Interviewer: What surface of the target does this nanobody cover?

Designer: It covers a face of beta strands and the adjoining loops on the sulfur carrier subunit of molybdopterin synthase from Sulfobacillus. The strands are largely hydrophobic, while the loops carry a tryptophan among polar and acidic residues.

Interviewer: The target sequence is: MAQSPAPITVLFFSFAADRMNARQKTFDVDAPVSLGTFYEEWLKPQLHEPFSRWLFSVNQEWADADTPVKGGDEVAVIPPVSGG

The starting nanobody is: QVQLVESGGGSVQPGGSLRLSCVVSGYTILAFDIGWFRQVPGKGLEWVSGIRPSTGRTYYADSVKGRFTISQDNAKNTVYLQMNSLKPEDTAMYYCAALRLDTEYFELDLYWGKGTQVTVSS

A model of the two together, with the target as the first chain:
Amino acid sequence: MAQSPAPITVLFFSFAADRMNARQKTFDVDAPVSLGTFYEEWLKPQLHEPFSRWLFSVNQEWADADTPVKGGDEVAVIPPVSGG
Amino acid sequence: QVQLVESGGGSVQPGGSLRLSCVVSGYTILAFDIGWFRQVPGKGLEWVSGIRPSTGRTYYADSVKGRFTISQDNAKNTVYLQMNSLKPEDTAMYYCAALRLDTEYFELDLYWGKGTQVTVSS
Repeated sequence: MAQSPAPITVLFFSFAADRMNARQKTFDVDAPVSLGTFYEEWLKPQLHEPFSRWLFSVNQEWADADTPVKGGDEVAVIPPVSGG
Repeated sequence: QVQLVESGGGSVQPGGSLRLSCVVSGYTILAFDIGWFRQVPGKGLEWVSGIRPSTGRTYYADSVKGRFTISQDNAKNTVYLQMNSLKPEDTAMYYCAALRLDTEYFELDLYWGKGTQVTVSS
């Protein structure tokens, strides 16, 4: 089976969107990678926070650092301190 | 307004059991994904378990699989975390959270309880 050519889509909520100056970005990866590694290499340079600062979902399911992500997946970055 | 109240924490010896409750008021749990998180002072939040009440689908971190069970009672608008075979490393403040995420309109509703302490020590 061919790998999906689609990128990883990352949605940024609340002040994560402010830090990224965008609500959404796409990232091309060659192979599946853990969410933790993906965060450290692709998101942390602009978000400037440790992984543990955020809640995450992958394809609308709760996720942690060990959750694999691949092309075509949707990752949500959610600050844990949003009011209401 | 949406509020979450955790209860059921306490002190127990290793191998013991506790059942946490997260009572939600102000809105139906069916509109949210509900999660349990824990925190040791000075460390980040650790996701423990989650449930999607609308489907009943449950999720667990590897560190708790086989020991913890998340469940719901829709009539009481409540989510439970049954914690068995407790270990000292499970000691933490446990929080429940209600999350409603709209990825089409980039809307986020996130509500936290104030936490309930679980202490596992001999």

Numbering runs sequentially along each chain and follows no antibody scheme. What do the outcomes rest on?

Designer: The structures are predicted and the binding outcomes are computed from them, so neither is measured. Each mutant is compared with the working design, meaning the best one so far.

Interviewer: What happens with R52S, in CDR2?

Designer: It gives a predicted loss. The binder's Arg52 donates a hydrogen bond to the backbone of target Gln60, and serine is probably too short to reach it. The mutant has no reliable pose, so that explanation is an inference.

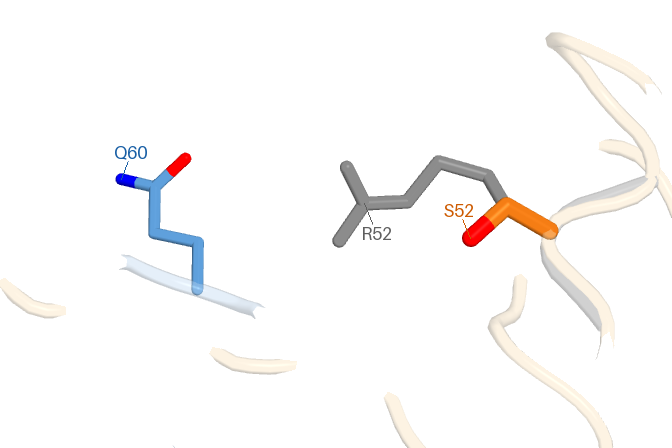
R52S is shown near target Gln60, with the mutant laid onto the earlier pose, the old side chain gray, the new one orange and the target blue. Dashes in these pictures mark polar contacts in a single prediction; a bond that most other predictions lack is treated as absent in the text.

Interviewer: And L110G, in CDR3?

Designer: The predicted loss is large. The binder's Leu110 rests against target Leu55, and with glycine the complex cannot be modelled with confidence. Removing the side chain probably leaves a hydrophobic gap and may also loosen the loop.

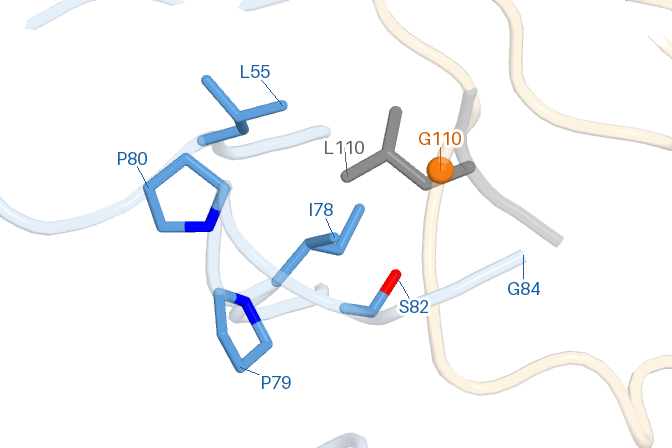
L110G is laid onto the earlier pose, near target Leu55, Ile78, Pro79 and Pro80.

Interviewer: How does F106S fare, in the same loop?

Designer: It comes out as a predicted loss. The binder's Phe106 lies against target Leu11, Phe13, Arg23 and Gln24. The mutant's placement is uncertain, but a small hydroxyl side chain is unlikely to cover the patch that an aromatic ring spans.

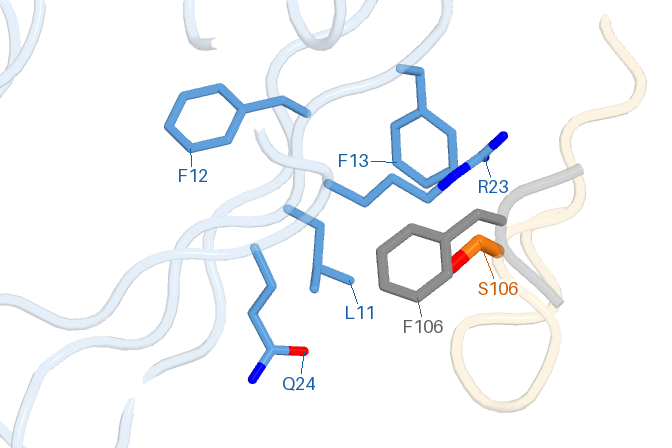
F106S is shown with target Leu11, Phe12, Phe13, Arg23 and Gln24.

Interviewer: What about T103L, also in CDR3?

Designer: That is a predicted loss. The binder's Thr103 touches target Leu11, so leucine might seem a natural partner, yet no dependable pose emerges. Target Gln60 and Glu74 are also nearby, and a larger, wholly nonpolar side chain may fit poorly beside them.

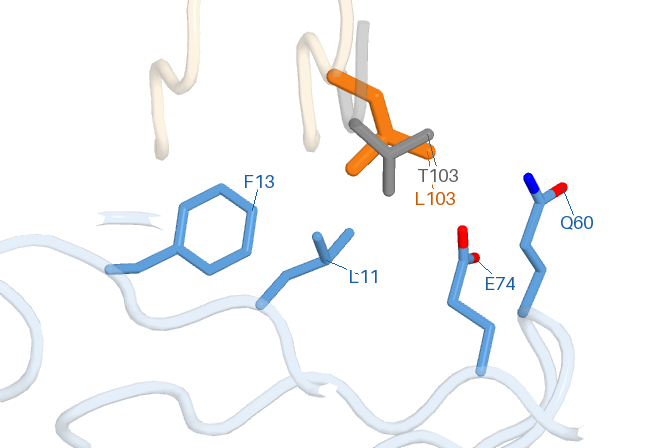
T103L is shown with target Leu11, Phe13, Gln60 and Glu74.

Interviewer: What does L110S do?

Designer: It brings a large predicted loss and leaves the binding geometry unresolved. Serine cannot replace the hydrophobic contact between the binder's leucine and target Leu55. Since serine is less flexible than glycine and also fares badly, missing nonpolar bulk seems a likelier explanation than a loose backbone alone.

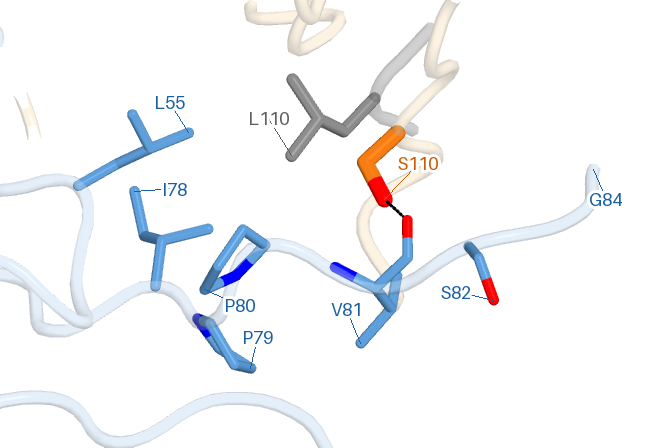
L110S is shown with target Leu55, Ile78, Pro79, Pro80 and Val81.

Interviewer: And E107W, elsewhere in CDR3?

Designer: Predicted binding is essentially unchanged. The binder's Glu107 only grazes target Phe13, and tryptophan does the same. A big ring presumably adds little where it has so little to lie against, and the edit is not kept.

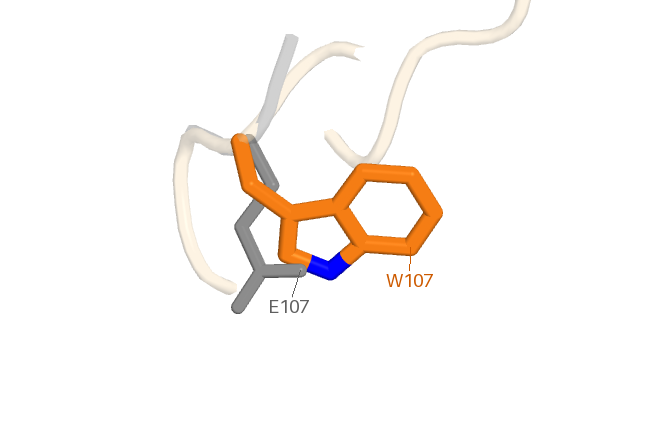
E107W is shown with no target residue close enough to be drawn.

Interviewer: How does L110Y turn out?

Designer: A predicted loss follows, milder than with glycine or serine. Tyrosine may preserve some of the contact that the binder's leucine makes with target Leu55, while its flat ring and hydroxyl suit the space less well. There is no trustworthy pose to confirm that.

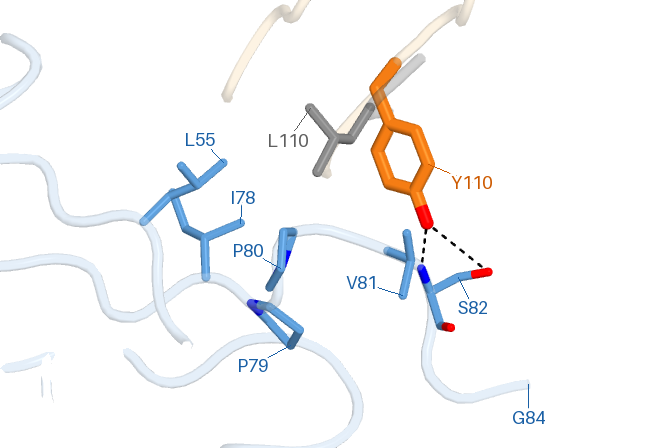
L110Y is shown with target Leu55, Ile78, Pro79, Pro80 and Gly84.

Interviewer: What comes of E107L?

Designer: The prediction stays about level. Leucine, like the binder's original glutamate, scarcely brushes target Phe13. Acidic, aromatic and aliphatic side chains all behave similarly, which suggests that this position contributes little to the interface. Glu107 stays.

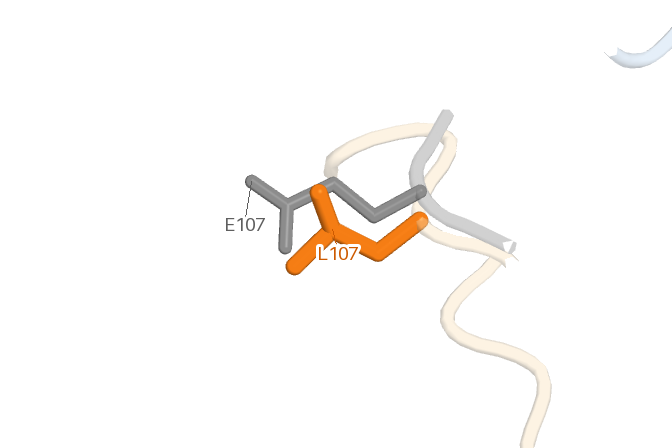
E107L is shown with no target residue near enough to appear.

Interviewer: And F106E?

Designer: This mutant shows a predicted loss and cannot be placed reliably. A charged group replaces the binder's ring against target Leu11, Phe13, Arg23 and Gln24. Glutamate could in principle pair with that arginine, but this result and the serine one suggest that broad nonpolar contact matters more.

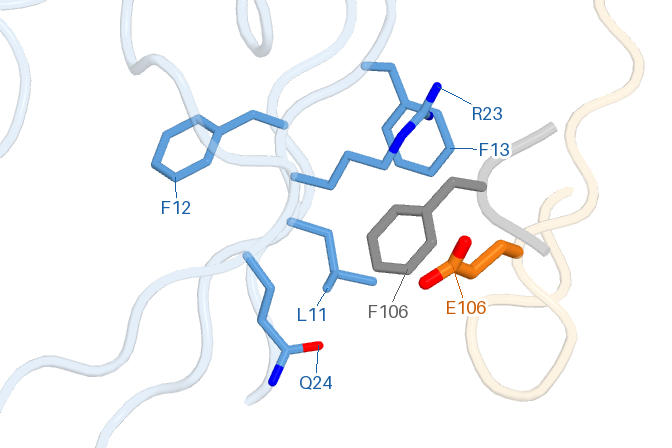
F106E is shown with target Leu11, Phe12, Phe13, Arg23 and Gln24.

Interviewer: What happens with T103S?

Designer: It gives a predicted gain and replaces the starting nanobody as the working design. Where the binder's threonine touches target Leu11, serine instead forms a hydrogen bond to target Glu74. Elsewhere, the binder's Tyr59 and Leu110 come to rest against target Trp62, and Tyr59 also hydrogen bonds to its backbone, while the binder's Leu101 loses contact with target Ile78. Dropping the methyl group may free the hydroxyl to find a partner and let the interface settle. A preference for something small and polar would also fit the loss with leucine.

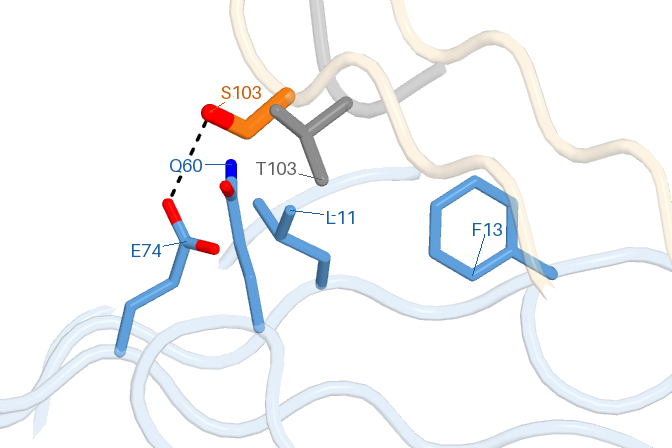
T103S is shown with target Leu11, Phe13, Gln60 and Glu74.

Interviewer: What does A97L do, at the base of CDR3?

Designer: It causes a large predicted loss. The binder's Ala97 makes only glancing contact with target Trp62, which might suggest room to grow, but the leucine mutant has no convincing pose. The likely reading is that the space is tight and extra bulk crowds the tryptophan or neighbouring binder residues.

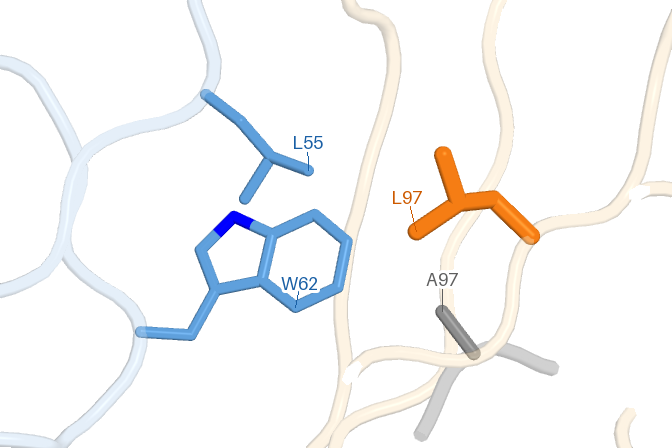
A97L is shown with target Leu55 and Trp62.

Interviewer: And L99V, a little further along?

Designer: Here too the predicted loss is large. The binder's Leu99 lies against both Trp62 and Ile78 of the target. Valine is also hydrophobic, but it is shorter and branches closer to the backbone, so it may fail to bridge the two. Its own contacts cannot be assigned with confidence.

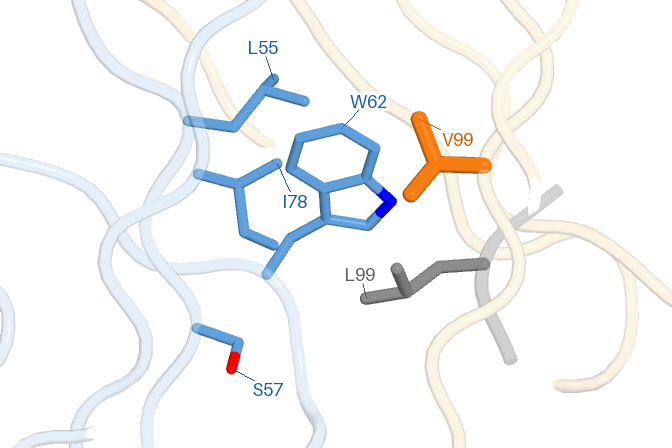
L99V is shown with target Leu55, Ser57, Trp62 and Ile78.

Interviewer: How does L110Y fare now that the binder carries Ser103?

Designer: Against this working design, it is a large predicted loss. The binder's Leu110 now sits against target Trp62, and tyrosine again yields no settled pose. With smaller and larger replacements all losing, the site appears to favor leucine's size and shape.

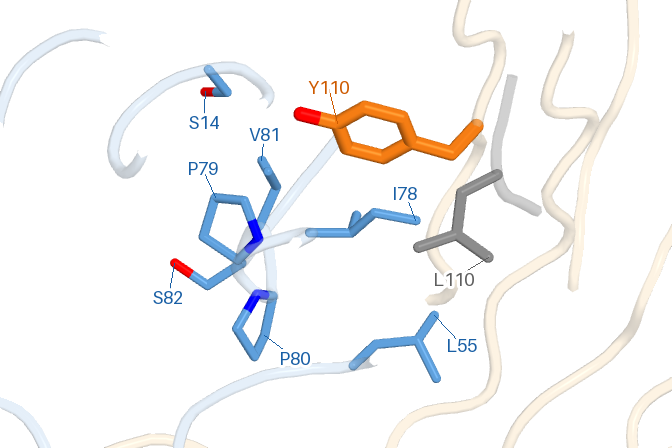
L110Y is shown with target Ser14, Leu55, Ile78, Pro79 and Pro80.

Interviewer: What about L101I, in CDR3?

Designer: The result is a predicted gain, so the edit joins T103S in the working design. The binder's Leu101 contacts target Phe13, whereas isoleucine lies against target Gln60. The two side chains are isomers, so the position of the branch presumably matters, perhaps by shaping the loop. The exchange of contacts alone does not explain the gain.

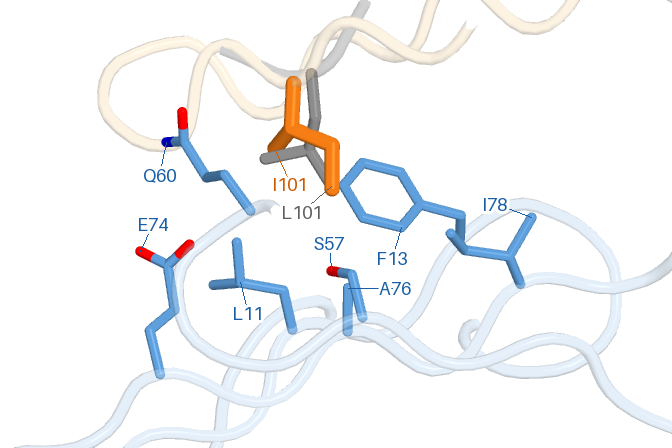
L101I is shown with target Leu11, Phe13, Ser57, Gln60 and Ile78.

Interviewer: And Y59K, in CDR2?

Designer: That brings a predicted gain and is carried forward. The binder's Tyr59 rests against target Glu61 and Trp62 and hydrogen bonds to the Trp62 backbone. Lysine keeps that bond and forms a salt bridge with Glu61. In CDR1, the binder's Asp33 also gains contact with target Trp62, including a hydrogen bond from its own backbone. A flexible, positively charged side chain seems to suit this acidic loop better than a ring does.

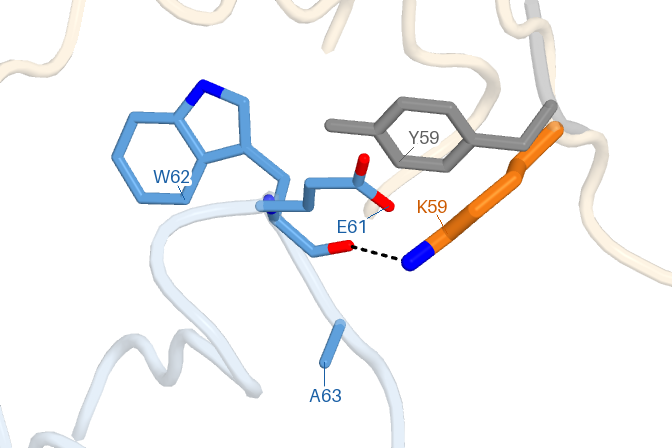
Y59K is shown with target Glu61, Trp62 and Ala63.

Interviewer: What does R52L do?

Designer: It produces a predicted loss, so arginine stays. In this working design, the binder's Arg52 hydrogen bonds to the backbone of target Gln60 and forms a salt bridge with target Glu61. Leucine merely leans on Glu61, and the binder's Ile101 loses its contact with Gln60. The binder's Asp33 no longer sits close to the like charge of Glu61, but that relief apparently does not compensate. Together with the serine result, this points to a need for arginine's reach and polar tip.

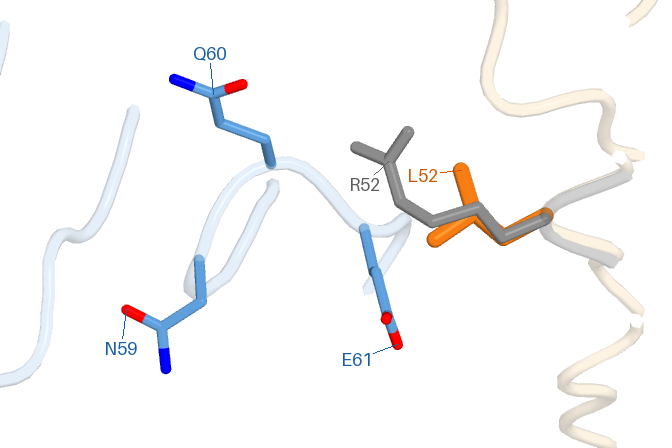
R52L is shown with target Asn59, Gln60 and Glu61.

Interviewer: Which design is best overall?

Designer: It is T103S+L101I+Y59K, a large predicted gain over the start, with a confidently modelled interface.

Its sequence is: QVQLVESGGGSVQPGGSLRLSCVVSGYTILAFDIGWFRQVPGKGLEWVSGIRPSTGRTKYADSVKGRFTISQDNAKNTVYLQMNSLKPEDTAMYYCAALRIDSEYFELDLYWGKGTQVTVSS

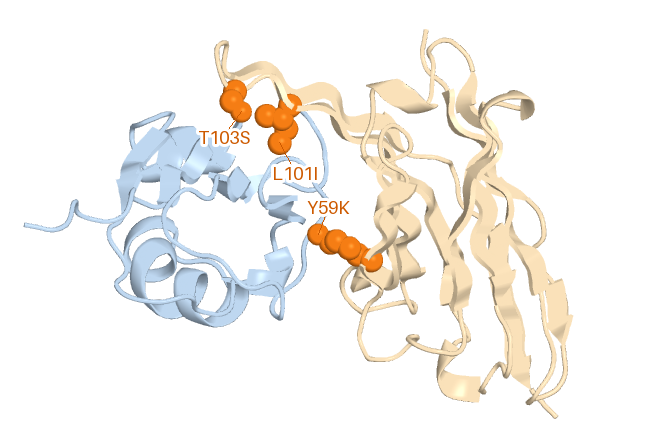
The whole final complex is shown with the target pale blue, the binder pale orange and the side chains changed by T103S+L101I+Y59K as orange spheres.

Interviewer: So what does this target want from a binder?

Designer: The predictions favor closely fitted nonpolar side chains around target Trp62, Leu55 and Ile78. The binder supplies Ala97, Leu99 and Leu110 there, and every replacement tried at those positions is a predicted loss. Its framework residues Phe37, Trp47 and Trp112 and its CDR3 Leu108 also cover this region, though no edit tests them. Over target Leu11, Arg23 and Gln24, the binder's aromatic Phe106 is preferred to a small polar or acidic residue.

Along the polar edge, the predictions favor long, positive side chains facing target Glu61: the binder's Arg52 and Lys59, alongside the untested Arg57. They also favor isoleucine at binder position 101, against target Gln60, and serine at 103, which hydrogen bonds to target Gln60 and Glu74 in the final model.

The changes to avoid in the binder are added bulk at 97 or 103, a shorter side chain at 99, a tiny residue or tyrosine at 110, and removal of the arginine at 52. Making position 107 hydrophobic offers no predicted benefit.